# Antibody Fv variants against a Chitinophagaceae blue (type 1) copper domain-containing protein

Target sequence (residues cited without a prefix): MKFSIGSLTVSSGTTVTWINDDDMAHTVTADDNSFNSGSLKKGDSYKHTFSGAGTYPYHCTFHPTMKANVVVSY

Starting Fv (heavy chain H: and light chain L:, each numbered sequentially): VH: QVQLVQSGAEVKKPGASVKVSCKASGYTFTDYAINWVRQAPGQGLEWMGDIVPLSGYTQYDKKFQGRVTMTRDTSISTAYMELSRLRSDDTAVYYCARRSDEDEDSLAMAVWGQGTTVTVSS VL: DIQMTQSPSFLSASVGDRVTITCRASQGISDDLAWYQQKPEKAPKRLIYAADTLQSGVPSRFSGSGSGTEFTLTISSLQPEDFATYYCQQAKRAPYTFGQGTKLEIK

Predicted starting complex, target first:
Amino acid sequence: MKFSIGSLTVSSGTTVTWINDDDMAHTVTADDNSFNSGSLKKGDSYKHTFSGAGTYPYHCTFHPTMKANVVVSY
Amino acid sequence: QVQLVQSGAEVKKPGASVKVSCKASGYTFTDYAINWVRQAPGQGLEWMGDIVPLSGYTQYDKKFQGRVTMTRDTSISTAYMELSRLRSDDTAVYYCARRSDEDEDSLAMAVWGQGTTVTVSS
Amino acid sequence: DIQMTQSPSFLSASVGDRVTITCRASQGISDDLAWYQQKPEKAPKRLIYAADTLQSGVPSRFSGSGSGTEFTLTISSLQPEDFATYYCQQAKRAPYTFGQGTKLEIK
């Protein structure tokens, strides 16, 4: 069980959309607490706009081995 | 059988720190977040924060940010909550808790420790 | 943060009565709502999770309903052992806040 994209690179100001296609719930929780989708059920989506350059690791609170990151370039 | 067993009661003076332990058994400790909840005498339940034992990731209620530290030792399947600069209104029963194995779609706590009474008095 | 408001704060009822406790969230939480029973000097016991799913081992006289912002816990026929304080909790997003509680007393 994993995020479909382990590392996503975007430019500053990009809005990323996560969609949960699984039968079980997931979260998109930033390791630095800068964003948190809360519980997403099957078919739910969550959007976050990245403004600052940097690397933003995140995980699922339901499933601690599910990890990924977003890399934001200037 | 899934169990969370907490350390014993503590009596502290204002300004001190307290560290409560929560030993897990009956499951793979790194698979589930551990929540900490407190309850002052005669009052309701108050969520303090949680820790993901696999990574050590924590999040805290802003009320406790800067005074609380949640840690774990995966080698002994134990989570810890340390609260510093204690005040008299920190007198409470402190619980650790986790979600159920059966809950594929809920983070709500199903398994609770027995509670640890912390008394802060001058 | 998501605030949870329970009503009533106190409830007095007789054995055999149907009892309803309500919980309102300040924001939509879908079905991420749990109900707990707590007796004096004991840890809370989860009764209901996901708004309407009965915890294994909990008597069928307990039921939950609701979605979004409004939720209810119903005890269909109150028993003497149901004297307790009841809490709702949202499990949608941290901080996972509790309602203030409802103390249920038997007449």

All structures and outcomes here were computed rather than measured, and reflect how a structure prediction model rated each variant's interface.

## Around A25, F62 and N33

H:E104L ranked lower than the starting design. In CDR-H3, H:E104 had shared a main-chain hydrogen bond with A25, and with leucine the Fv could not be placed reliably. Leucine could make the same bond, so the glutamate's charge or polarity may have helped position the loop.

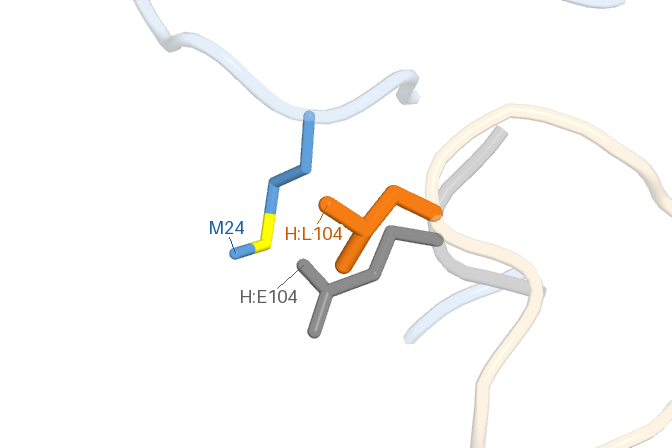
H:E104L near M24, with the old side chain in gray, the new one in orange and the target in blue. These views use one predicted model apiece and draw its polar contacts as dashes; the text goes by what most predictions agree on, which may be fewer bonds.

H:L107Y/L:S30Q came out far behind the start in the prediction. H:L107 had rested against T61 and F62, while L:S30 in CDR-L1 only grazed K41. No dependable binding mode emerged. Tyrosine may have been too bulky for the leucine's place, but neither change was tested alone.

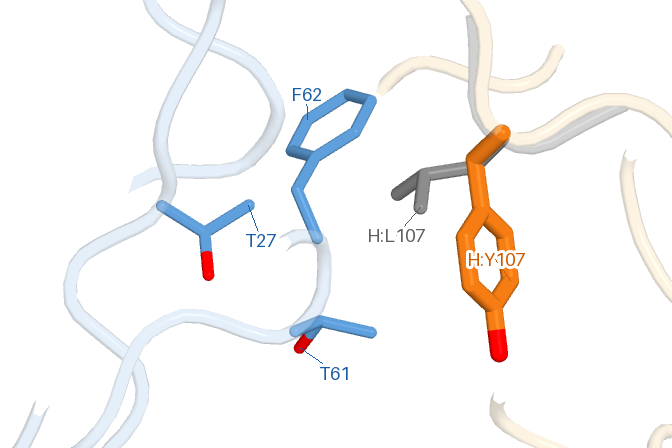
H:L107Y, laid onto the earlier design's pose, with T27, T61 and F62.

H:Y57R/L:K92Q was strongly disfavored by the calculation. In CDR-H2, H:Y57 had lain across T29, D31, N33 and H59 and hydrogen-bonded to N33. In CDR-L3, L:K92 had held the S39 backbone through both its main chain and its side chain. Altering both sites left the complex uncertain, and the start remained the incumbent.

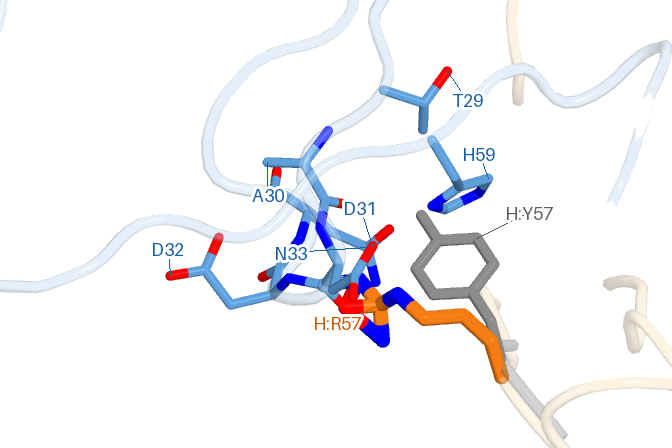
H:Y57R beside target residues T29, D31, N33 and H59.

## The loop from N36 to S39

L:R93I scored above the start and became the incumbent. Both side chains packed against N36 and G38, so no new partner explained the gain. A compact hydrophobic group plausibly suited the exposed backbone around a glycine better than a long, charged one.

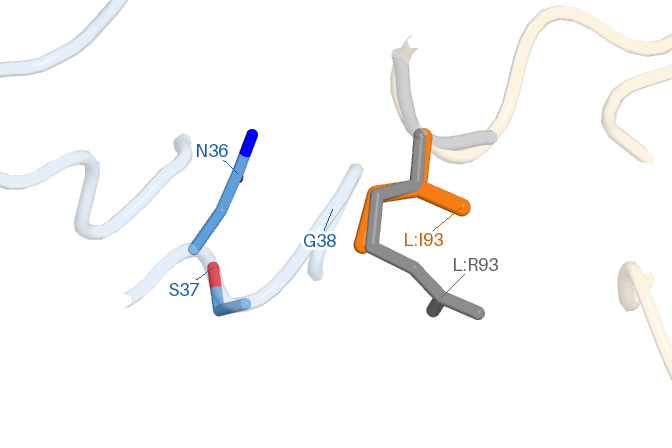
L:R93I against N36, S37 and G38.

L:K92I/L:I93N ranked far worse than this incumbent. Isoleucine could not supply the lysine's side-chain hydrogen bond to S39, and asparagine put a polar amide where L:I93 had covered N36 and G38. Either could have mattered, but the modelled placement was too uncertain to tell.

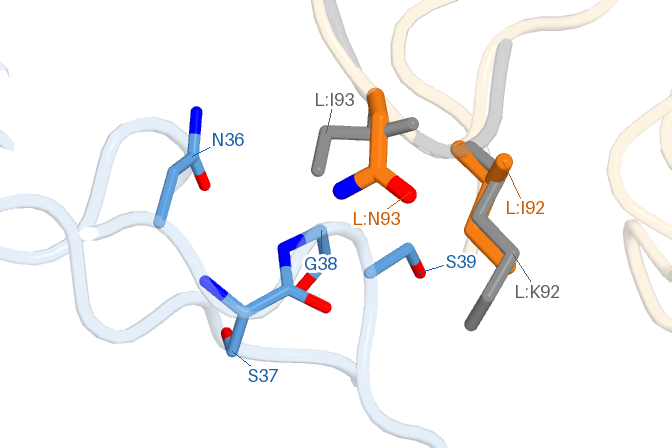
L:K92I/L:I93N, superimposed on the earlier design's pose, along N36 to S39.

## F62, S39 and K41

H:R99P/H:S106T, both in CDR-H3, came out behind the incumbent. H:R99 had packed against F62 and hydrogen-bonded to its backbone, whereas proline made no lasting contact. H:T106 brushed F62 as the serine had, and H:Q59 gained a hydrogen bond to N36. Losing the arginine seemed the likelier cause.

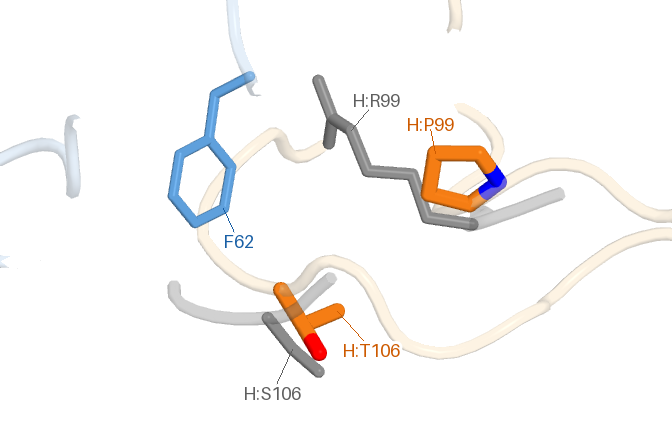
H:R99P/H:S106T next to F62.

H:S106L scored far below the incumbent. Leucine, like serine, hardly reached F62, but H:R99 lost its packing there, and a bond from H:Q59 to N36 did not compensate. The larger side chain may have disturbed how CDR-H3 presented the arginine.

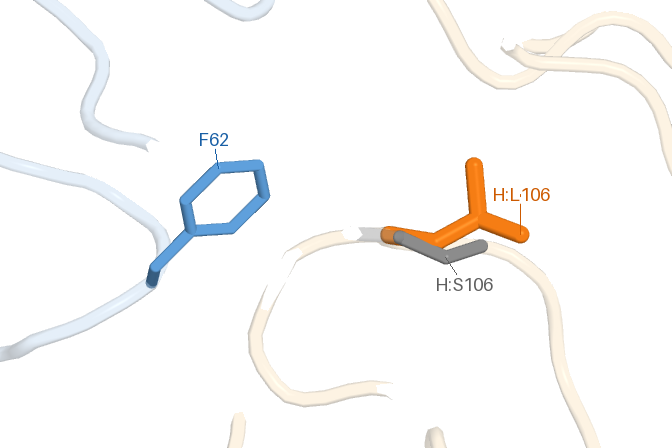
H:S106L next to F62.

L:K92R was disfavored by the calculation. Arginine kept the positive charge and both hydrogen bonds to the S39 backbone, so the contacts did not explain the preference for lysine.

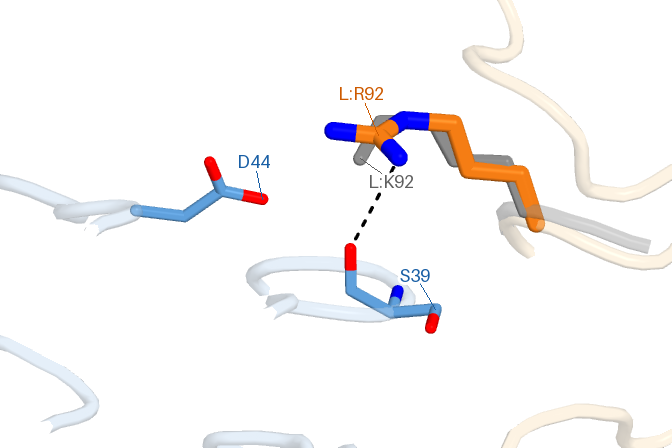
L:K92R with S39 and D44.

L:S30M/L:D32E ranked lower than the incumbent. L:E32 kept the aspartate's salt bridge to K41 and added packing and a hydrogen bond at S39, while L:M30 exchanged a glancing contact with K41 for one with D44. The contacts gave no clear reason for the decline.

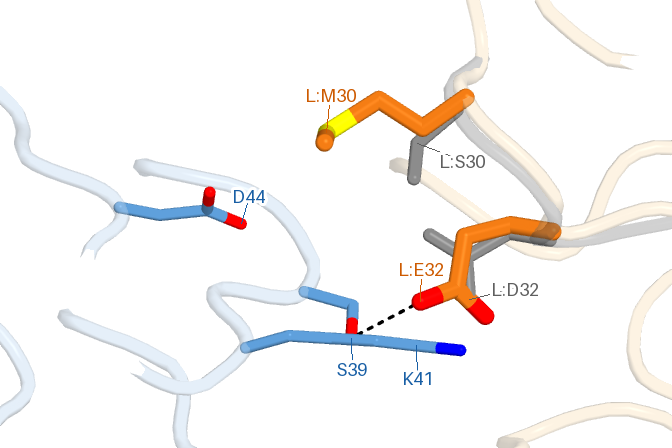
L:S30M/L:D32E with S39, K41 and D44.

H:L107F came out behind in the prediction. The ring retained T61 and F62 and also reached T27, while H:Q59 bonded to N36 and H:D105 packed against A25. The ranking fell despite these additions, suggesting that leucine's smaller, more flexible shape fitted this spot better.

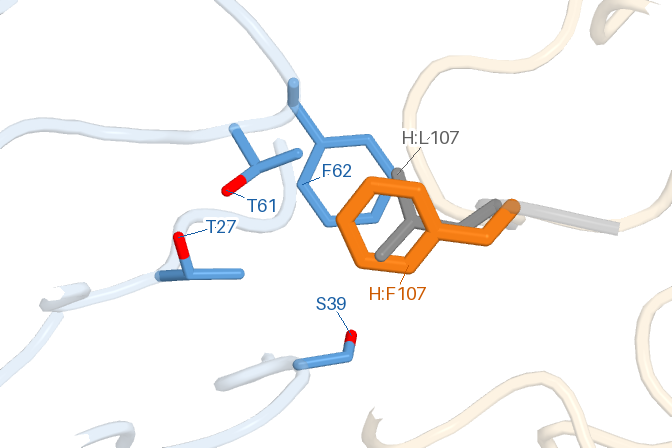
H:L107F among T27, S39, T61 and F62.

## M24, A25 and the CDR3 loops

H:Y32L/H:S106T ranked higher and was carried forward alongside L:R93I. Neither tyrosine nor leucine at H:32, in CDR-H1, consistently touched the target, and H:T106 still only skimmed F62. However, H:D105 now packed against M24 and A25, which suggested an indirect effect on loop shape. The gain could not be assigned to either change alone.

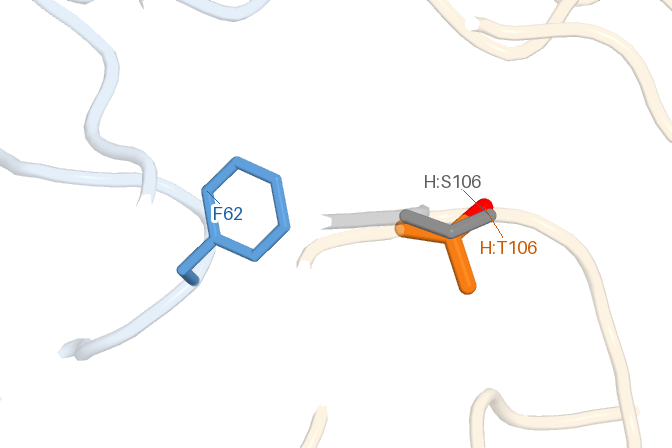
H:S106T beside F62.

H:R99K scored far below the new incumbent. Lysine still leaned on F62 but lost the hydrogen bond to its backbone. The loop's other contacts also shifted: H:E104 took over M24 and A25 from H:D105, whose main chain bonded to K41 instead. Positive charge alone apparently could not replace the reach and geometry of arginine's guanidinium group.

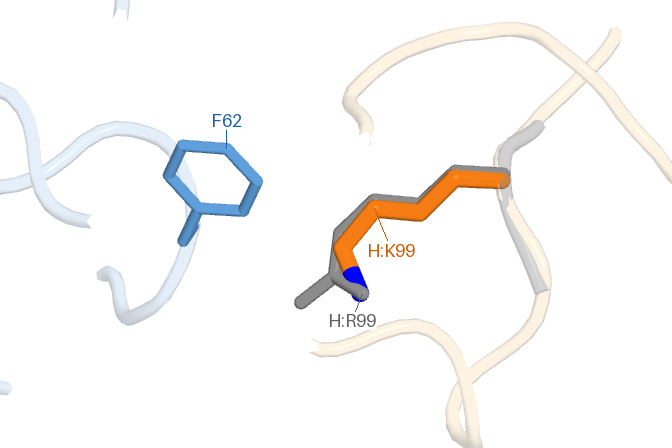
H:R99K beside F62.

H:R99Y/H:L107I was heavily disfavored by the calculation. It replaced both CDR-H3 side chains that had packed against F62, and no trustworthy arrangement of the complex resulted. Given H:R99K, losing the arginine could have been enough, leaving the effect of isoleucine unresolved.

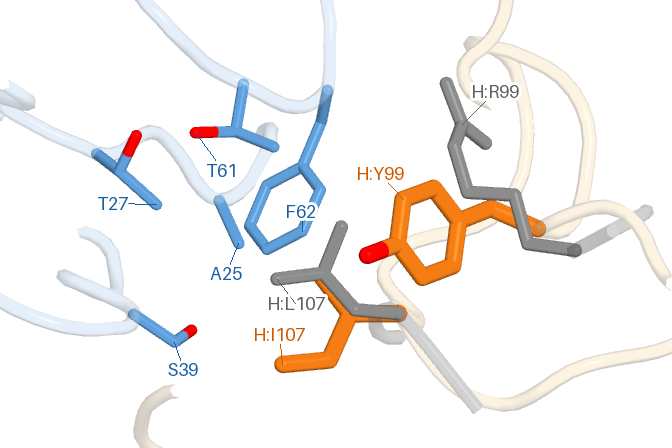
H:R99Y/H:L107I with A25, T27, S39, T61 and F62.

L:K92R, this time made on the incumbent carrying H:Y32L/H:S106T, ranked far worse. Its bonds to S39 again survived, but H:D105 lost its packing against M24 and A25 and its hydrogen bond to the A25 backbone. That knock-on effect in the other chain may explain the larger penalty.

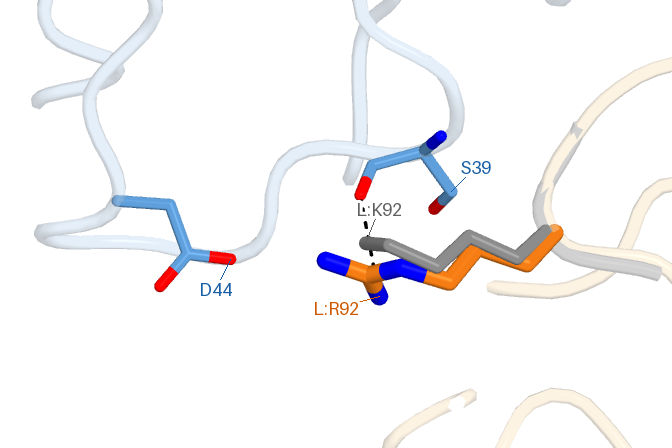
L:K92R near S39 and D44.

H:D105L/L:I93V came out behind the incumbent. Leucine traded the aspartate's packing at M24 and A25, and its bond to A25, for faint contacts with D23, A25, S39, K41 and F62. The shorter valine kept G38 but lost N36. H:E104 gained hydrogen bonds to A25 and H63, apparently too little to offset one or both changes.

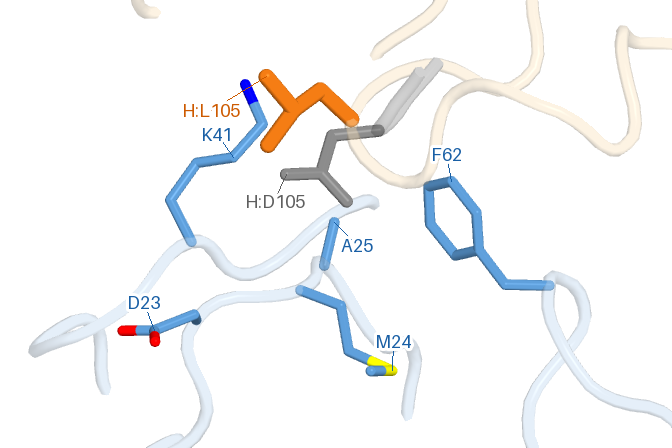
H:D105L among D23, M24, A25, K41 and F62.

## The surface around H59, T61 and P64

H:D31T/H:Y57F was favored by the calculation and became the incumbent. H:T31 packed against P64, which the aspartate had scarcely reached. H:F57 still covered T29, D31, N33 and H59, without the tyrosine's hydrogen bond to N33. Elsewhere, H:L54 left P64 and T65, and H:D105 left M24 while its main chain bonded to K41. Less polar side chains may have suited this surface, although the two contributions were not separated.

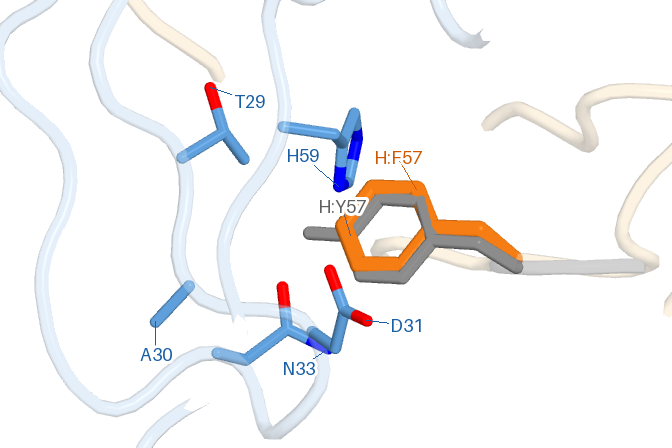
H:Y57F over target residues T29, A30, D31, N33 and H59.

H:L107F/L:A94R ranked far below that incumbent. Phenylalanine again added T27, and arginine just reached N36, where alanine had made no regular contact. H:F57 lost T29, and H:D105 gave up K41 while gaining contacts with A25. The result agreed with the earlier H:L107F design, but the steeper drop could have come from L:A94R or from the changed background.

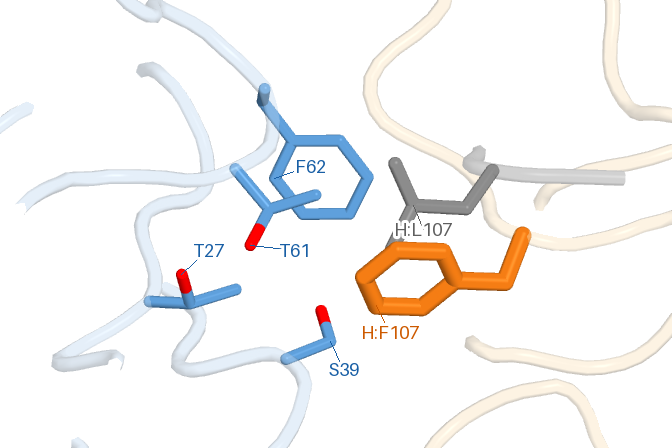
H:L107F with T27, S39, T61 and F62.

H:A33P/H:V52D scored below the incumbent. Proline added packing against T61 that alanine had lacked, and aspartate stayed against P64 as valine had. H:L54 returned to P64 and T65 and H:E104 bonded to A25, but H:T31 lost P64 and H:F57 lost T29 and N33. A carboxylate against the nonpolar P64 ring was a plausible cost, as was proline's constraint on CDR-H1.

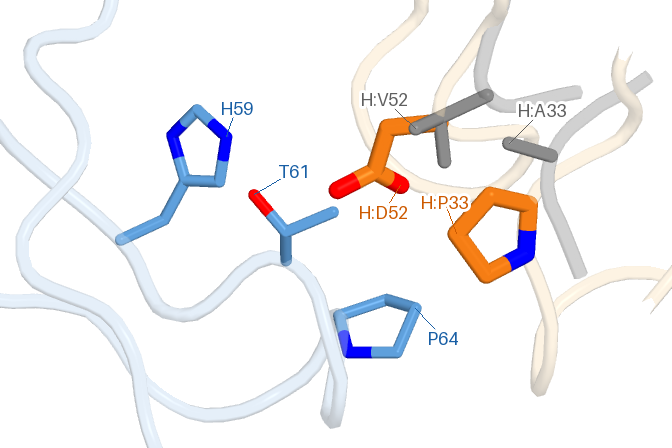
H:A33P/H:V52D with target residues H59, T61 and P64.

## The whole interface

The best design overall combined H:D31T/H:Y32L/H:Y57F/H:S106T/L:R93I. It ranked far above the start, and its interface was predicted with confidence.

Its sequence: VH: QVQLVQSGAEVKKPGASVKVSCKASGYTFTTLAINWVRQAPGQGLEWMGDIVPLSGFTQYDKKFQGRVTMTRDTSISTAYMELSRLRSDDTAVYYCARRSDEDEDTLAMAVWGQGTTVTVSS VL: DIQMTQSPSFLSASVGDRVTITCRASQGISDDLAWYQQKPEKAPKRLIYAADTLQSGVPSRFSGSGSGTEFTLTISSLQPEDFATYYCQQAKIAPYTFGQGTKLEIK

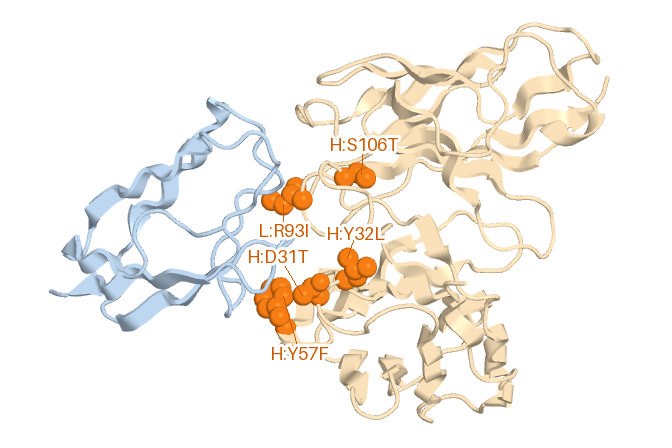
The final complex, with the target in pale blue, the binder in pale orange and side chains that differ from the start as orange spheres.

At F62, the predictions favored arginine at H:99, for both packing and a hydrogen bond to the target backbone, with leucine at H:107 against T61 and F62. They preferred a small residue, serine or threonine, at H:106. The best design placed an aromatic ring at H:57 over T29, D31, N33 and H59, with no need for a hydroxyl, and the compact, uncharged H:T31 and H:V52 against P64. The main chains of H:T58 and H:D105 added bonds to N33 and K41, respectively.

On the light chain, the favored arrangement had L:D31 and L:D32 in salt bridges with K41, lysine at L:92 bonded to the S39 backbone, and isoleucine at L:93 across N36 and G38.

The predictions argued against replacing H:R99 or L:K92, even with the same charge, against leucine at H:104 or H:106, and against aromatic rings at H:107. Evidence against aspartate at H:52, leucine at H:105 and a smaller or polar replacement for L:I93 came only from paired changes. Extra contacts alone were a poor guide, since several designs gained them and still ranked lower.